Editing a minibinder against a PaaI family thioesterase

The target was a PaaI family thioesterase from Burkholderiales.

Target sequence: MSTTHAFADHIGLRIVESRPGHSICTVTIAAHHLNPHGVVHGAVLFALADTGMGAAVYPQLRPDQSCTTISAQIGYLAAARAGELRCETSVVRLGRTVAHLESRVMCDGQPVATASGQYAITARPPP

Starting binder sequence: MTKKEKFEKIYEKAKKVLEKAEKSPNKGLLKPEEAREKWKFLAKNIEELKKEIEEVRDELSEEEVVKLYLLVFMMSLALREIQDRAPNV

Predicted structure:
């Protein structure tokens, strides 16, 4: 993806679904994702959630709107060591000025993280 | 039109829009009128494609719907990149 492409490509993050209010992102775990203890770094899990939230909310926005993160929280539930990370994100509420999103990160069917985020919806007039 | 033909028509339209959007955008700032025209082109097609997808959604598989919306998402990213490259103070 052009706007997040360099970092996403570097960690192998793929957006496999992006439609109004819902997204799915994946990373296949590789050695460079792991910390010294052989566990996926929390930053990889957060990148999945953050990218997924953008991919879920942007399809619901008009071309003259944009969004900016107000806050995002992630809870790490379990260690991931190998396999595929899959992050599903939903827009829980799209209000006039704020959207609330939630993400769940699974590793081969086991939950490893949950996240929530609040995004400001702003006008971005045509150039 | 058959279900497959409806998917292919929308898919080919989306691919053409992305190809046209890619021809011009290079590095650096865009001239104001160039940015405005590219933005209008992308904005129009994004909204049209969303409508076209929803009009035939019940005739498409989930895999087909996902494929079409991924292309629309790529257009949305390109549209916002144009705004980032336009001089605007």
């Amino acid at each position: 993806m052009s706007t997040t492409h360099a970092f996403a490509d570097h960690i192998g993050l793929r957006i496999v679904e992006s439609r109004p209010g819902h997204s799915i992102c994946t990373v296949t775990i590789a050695a460079h994702h792991l910390n010294p203890h052989g566990v996926v770094h929390g930053a990889v899990l957060f990148a999945l959630a953050d990218t997924g939230m953008g991919a879920a909310v942007y399809p619901q926005l008009r071309p003259d709107q944009s969004c900016t993160t107000i806050s995002a929280q992630i809870g790490y539930l379990a260690a991931a060591r190998a396999g595929e990370l899959r992050c599903e994100t939903s827009v829980v509420r799209l209000g006039r000025t704020v959207a609330h999103l939630e993400s769940r990160v699974m590793c081969d069917g086991q939950p490893v993280a949950t996240a929530s985020g609040q995004y400001a919806i702003t006008a971005r007039p045509p150039p | 039109m058959t279900k497959k033909e409806k998917f292919e028509k929308i898919y080919e339209k989306a691919k053409k829009v992305l190809e046209k959007a890619e021809k011009s955008p290079n590095k650096g700032l865009l001239k104001p009128e160039e940015a405005r025209e590219k933005w209008k082109f992308l904005a129009k097609n994004i909204e049209e494609l969303k409508k076209e997808i929803e009009e035939v959604r019940d005739e498409l598989s989930e895999e087909e719907v996902v494929k079409l919306y991924l292309l629309v998402f790529m257009m949305s990213l390109a549209l916002r990149e144009i705004q980032d490259r336009a001089p605007n103070v």

All structures and effects on binding described here came from computation, not from measurement.

The first design combined E47->V, Y69->L and S76->L, and the modelled interaction got much weaker. In the starting binder, E47 rested against target P63, Y69 lay on target R19 and P20, and S76 grazed target Y58. The variant could not be placed reliably on the target, so there were no new contacts to show which edit did the damage.

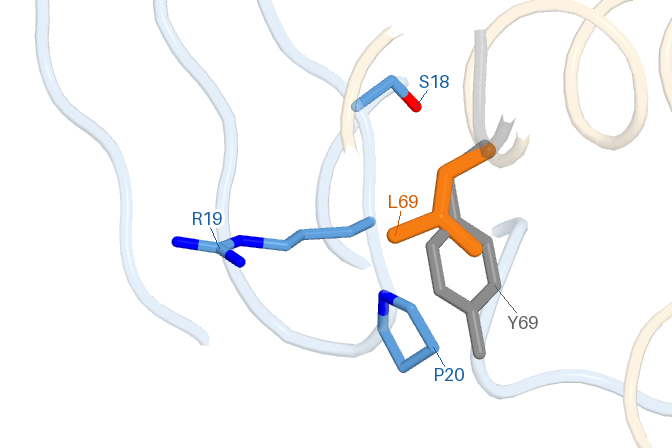
Y69->L laid onto the earlier pose near target S18, R19 and P20, with the old side chain in gray, the new one in orange and target residues in blue. Dashes in these pictures mark polar contacts in a single prediction; only those that persist from model to model count as bonds in the text.

A35->V with V66->S was predicted to be neutral. Binder position 35 touched target P127 with either side chain. The serine kept the old valine's contact with target E17 and added a hydrogen bond to the backbone of target S18, but binder L70 lost its packing on target V16 and E17. Gains and losses may have cancelled, and neither edit was kept.

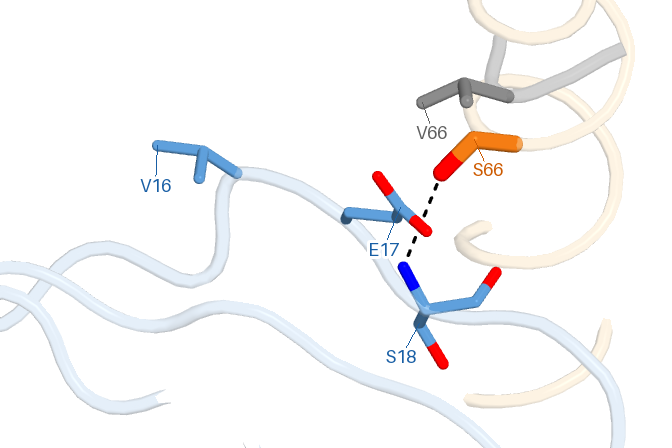
V66->S beside target V16, E17 and S18.

Pairing V66->S with L70->E was predicted to diminish binding. The serine bonded to the backbone of target V16 and S18. Binder L70 had covered target I15, V16 and E17, whereas the glutamate kept only I15 and bonded to target S2. Since the serine had just been tolerated, the likelier cost was trading hydrophobic cover for a charge with no salt bridge.

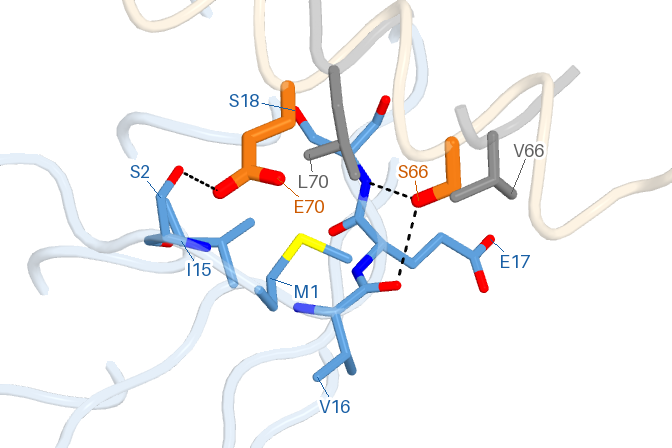
L70->E and V66->S with target M1, S2 and I15 through S18.

With R36->Q, V66->Q and A86->I, the modelled interaction became weaker. Binder Q36 bonded to the backbone of target P127, binder I86 packed against that proline, and binder Q66 bonded to target E17. Binder L70 again lost target V16 and E17, as it had in the neutral design, so the contacts gave no clear explanation.

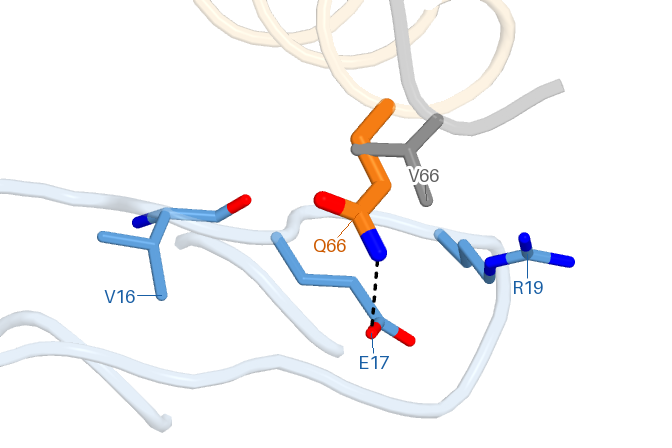
V66->Q next to target V16, E17 and R19.

A43->E, E62->W and A86->L together were predicted to be strongly deleterious. No dependable bound arrangement emerged. Tryptophan could not replace the salt bridge from binder E62 to target R19, and glutamate may have been too large or polar where binder A43 met target P63. The starting binder remained the best design so far.

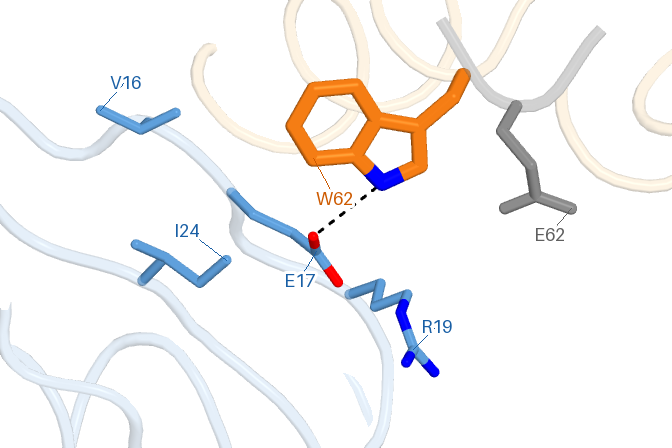
E62->W with target V16, E17, R19 and I24.

Combining V66->S with V72->Q was predicted to boost binding. The binder shifted, and its S66 now lay against target R14 and bonded to the backbone of target I15. Binder E54 gained a salt bridge to target R19, and binder R57 a hydrogen bond to the backbone of target V16, while some contacts with the target's 61 to 64 loop were lost.

Binder Q72 only brushed target S18 and P59, where the valine had made no lasting contact. Still, the serine had brought no gain in its earlier pairings, which suggested that the glutamine helped favor the new placement. This became the best design so far, and both edits were carried forward.

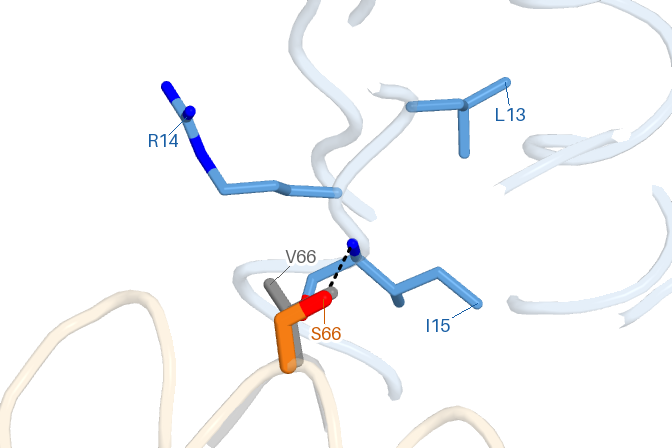
V66->S near target L13, R14 and I15, with the old binder laid onto the new pose.

On that background, E54->H and Y69->L weakened the modelled interaction. The histidine lost the salt bridge to target R19 and found no other partner. The tyrosine had spanned target I15 through S18, while leucine reached only I15 and E17. Both edits plausibly loosened the hold on this target strand.

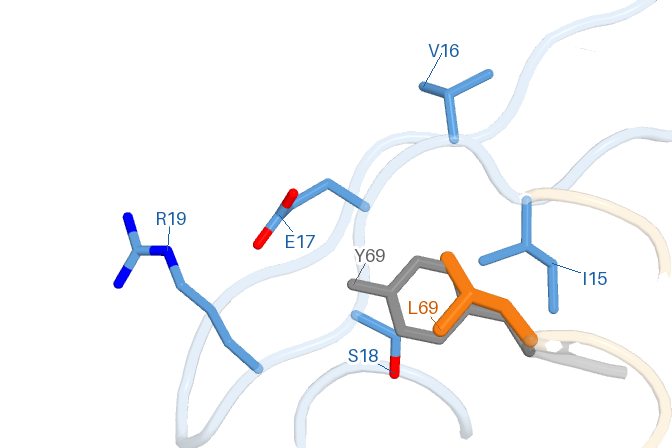
Y69->L along target I15 through R19.

R36->F plus K50->I was predicted to diminish binding sharply. Binder position 36 moved from target P127 to P126. The lysine had donated a hydrogen bond to the backbone of target P59, which an isoleucine side chain cannot do. The binder also shifted, losing the links from its E54 and R57 to the target strand, which may explain the size of the drop.

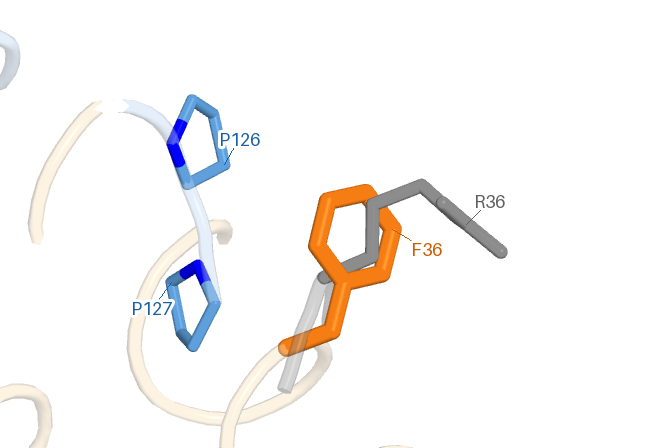
R36->F beside target P126 and P127.

The next design carried E54->I, Y69->A and L79->Y, and was predicted to be deleterious. It docked differently, with binder I54 on target P63, binder A69 on target Y58 and P59, and binder Y79 lacking the leucine's contact with P63. Removing both a salt bridge and a broad aromatic contact probably left too little to hold the previous placement.

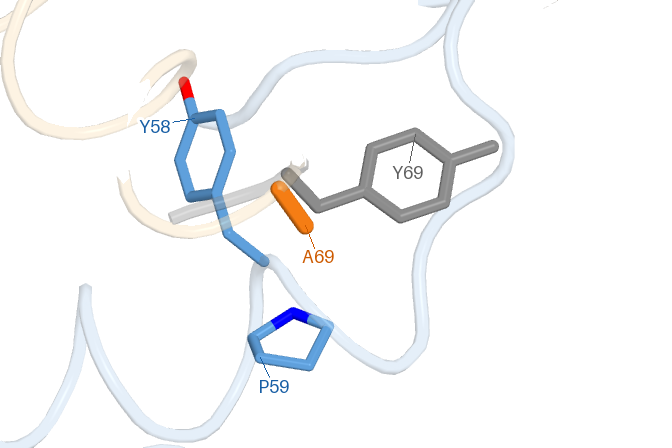
Y69->A near target Y58 and P59, with the old binder laid onto the new pose.

W39->S and R80->F left the modelled interaction essentially unchanged. The serine gave up the tryptophan's packing on target P63, P126 and P127. The phenylalanine lost the arginine's bonds to the backbone of target R62 and Q65, but lay against target Y58, L61, S66 and C67. That wider packing may have offset the losses. The edits were not retained.

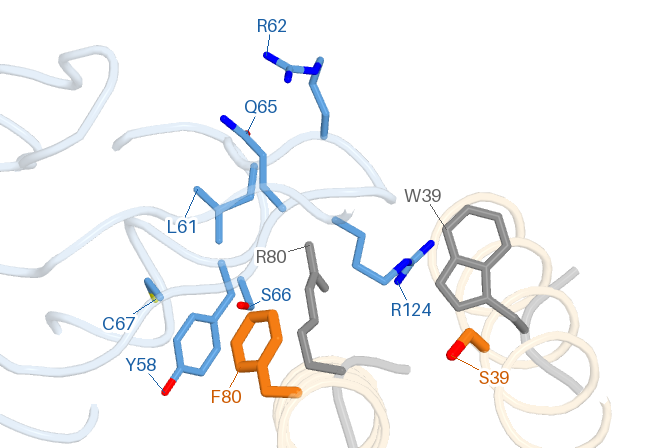
R80->F and W39->S with target Y58, L61, R62, Q65, S66, C67 and R124.

The modelled interaction got far weaker with S66->D, M74->I and S76->N. The aspartate formed a salt bridge with target R19 but sat near the like charge of target E17, and the serine's backbone bond was gone. Binder position 74 lost target H5, while position 76 still touched target Y58. The pose shifted too, so the new salt bridge came with the loss of the one from binder E54.

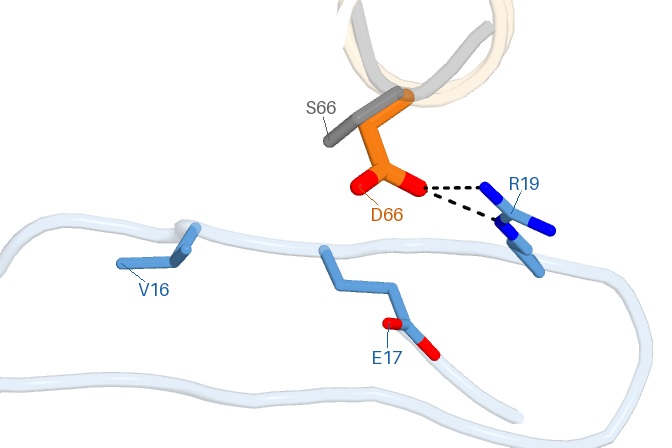
S66->D near target V16, E17 and R19, with the old binder overlaid on the new pose.

E63->A with S66->T was predicted to reduce binding. The glutamate had only skimmed target R14. Threonine kept a hydroxyl, but used it on target R19 instead of the I15 backbone, and the shifted binder lost its E54 salt bridge and K50 hydrogen bond. The extra methyl group may have fitted poorly where serine approached the strand.

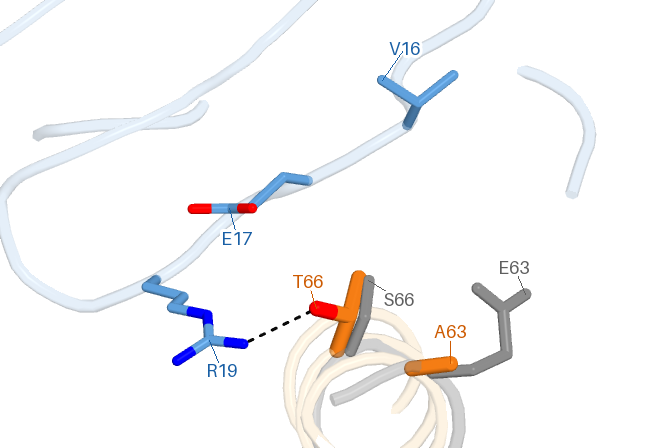
S66->T and E63->A with target V16, E17 and R19, the old binder laid onto the new pose.

A design with E54->R, E63->D and S66->N was predicted to be deleterious. Arginine put a positive charge where glutamate had paired with target R19, and neither it nor the aspartate held a steady contact. The asparagine bonded to the backbone of target V16 and touched target E17. Once more, replacing binder S66 went with a shift in pose, though other edits came along each time.

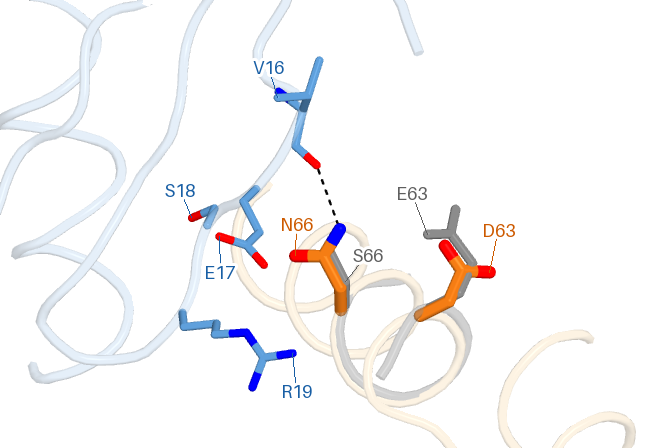
S66->N and E63->D with target V16 through R19, the old binder overlaid on the new pose.

A35->V, L70->Q and S76->G made the modelled interaction weaker. The valine still touched target P127, and the glutamine turned packing on target H5 into a hydrogen bond. Glycine lost the contact with target Y58, and nearby binder R80 lost its bond to the backbone of target R62. Glycine also tends to destabilize helices, making it a reasonable suspect.

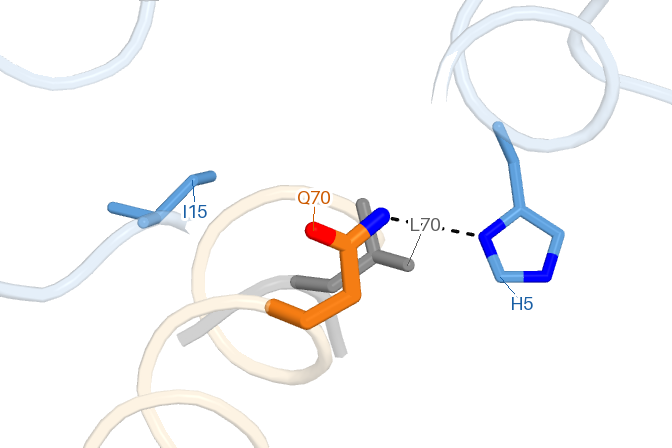
L70->Q with target H5 and I15.

F41->L, S76->D and Q83->W were together predicted to be beneficial. Binder position 41 had no steady target contact before or after, and binder D76 stayed against target Y58. The tryptophan kept a bond to the backbone of target P125 and packed against target D64 and R124, giving up the glutamine's R124 backbone bond and P127 contact. Elsewhere, binder Q72 gained a hydrogen bond to target S18, while binder D84 lost its salt bridge to target R124.

An indole offers both a broad surface and a hydrogen bond donor, which may suit these target loops, but no design tested it alone. All three edits were carried forward in the new best design so far.

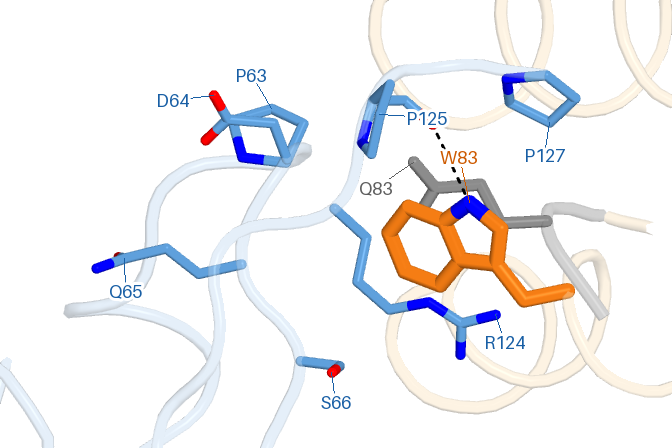
Q83->W among target P63 through S66, R124, P125 and P127.

Adding A35->V and L70->E was predicted to be neutral, and they were not kept. The valine stayed on target P127. The glutamate left the leucine's site on target H5 and A8 for a salt bridge with target R14 and a bond to the backbone of target I15, while binder R57 and W83 lost their bonds to the target backbone. Unlike the earlier L70->E, this one had a positive partner, which may be why it was tolerated.

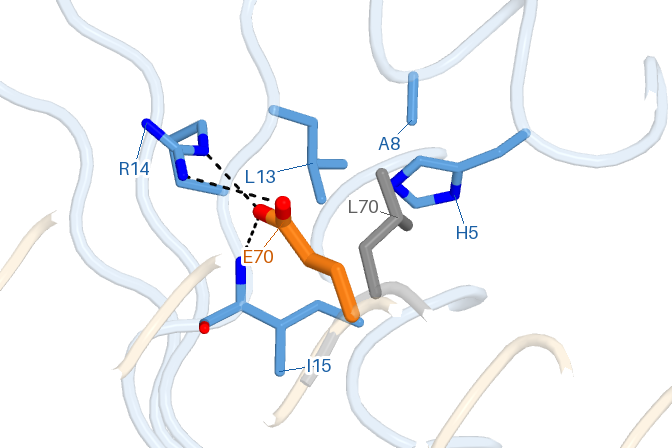
L70->E with target H5, A8, L13, R14 and I15.

Predicted binding diminished with R57->A and Q72->R. The new arginine reproduced the glutamine's hydrogen bonds to target S18. Alanine, however, lost the bond to the backbone of target V16, and the salt bridge from binder E54 to target R19 also disappeared. Binder R57 had sat close to the like charge of R19, but any relief from removing it seemed too small to cover those losses.

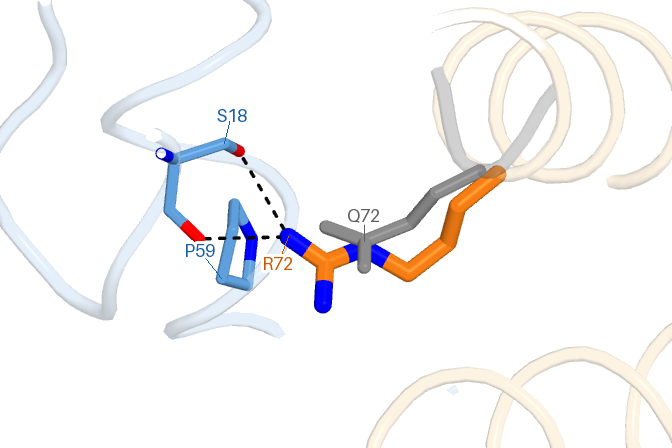
Q72->R near target S18 and P59.

A35->S with M74->R gave a weaker modelled interaction. The serine retained the contact with target P127. The methionine had lain against target T4 and H5, whereas arginine touched only H5 and gained no salt bridge, suggesting that a nonpolar side chain suited this spot better.

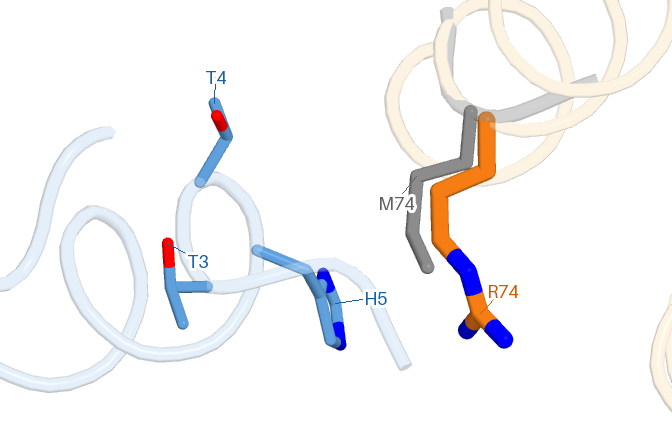
M74->R beside target T3, T4 and H5.

The best design overall carried F41->L, V66->S, V72->Q, S76->D and Q83->W. Its modelled interaction was much stronger than the starting binder's, and its interface was predicted with confidence.

Final binder sequence: MTKKEKFEKIYEKAKKVLEKAEKSPNKGLLKPEEAREKWKLLAKNIEELKKEIEEVRDELSEEEVSKLYLLQFMMDLALREIWDRAPNV

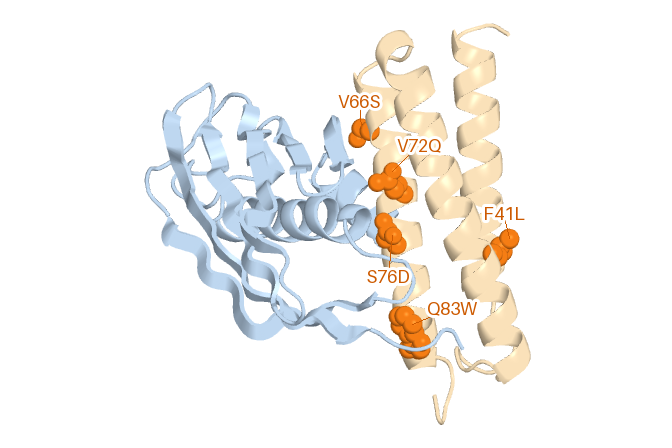
The whole final complex, with the target in pale blue, the binder in pale orange and side chains that differ from the start as orange spheres.

Above all, the predictions favored a binder that held the target strand from R14 to R19. On the binder, that meant a small serine at 66 and an arginine at 57 bonding to the strand's backbone, a broad tyrosine at 69 lying along it, a long polar side chain at 72 reaching target S18, and a glutamate at 54 pairing with target R19. Once that salt bridge had formed, every design that lost it was predicted to bind more weakly.

Beside the strand, the favored design set aromatic F73 against target I15 and the target helix from T51 to Y58, with binder L70 and M74 on the target's first helix. Binder K50 and R80 bonded to the target backbone between P59 and Q65, and binder W39 and W83 covered the proline-containing loops. There was some latitude, since R80->F with W39->S was tolerated, as was L70->E when it could reach target R14.

The predictions disfavored designs that shrank binder Y69, replaced binder S66 with aspartate, threonine or asparagine, removed the charged groups of binder K50, E54 or R57, swapped binder M74 for isoleucine or arginine, or put glycine at binder position 76. Because every design changed several residues at once, these preferences for individual positions remained inferences.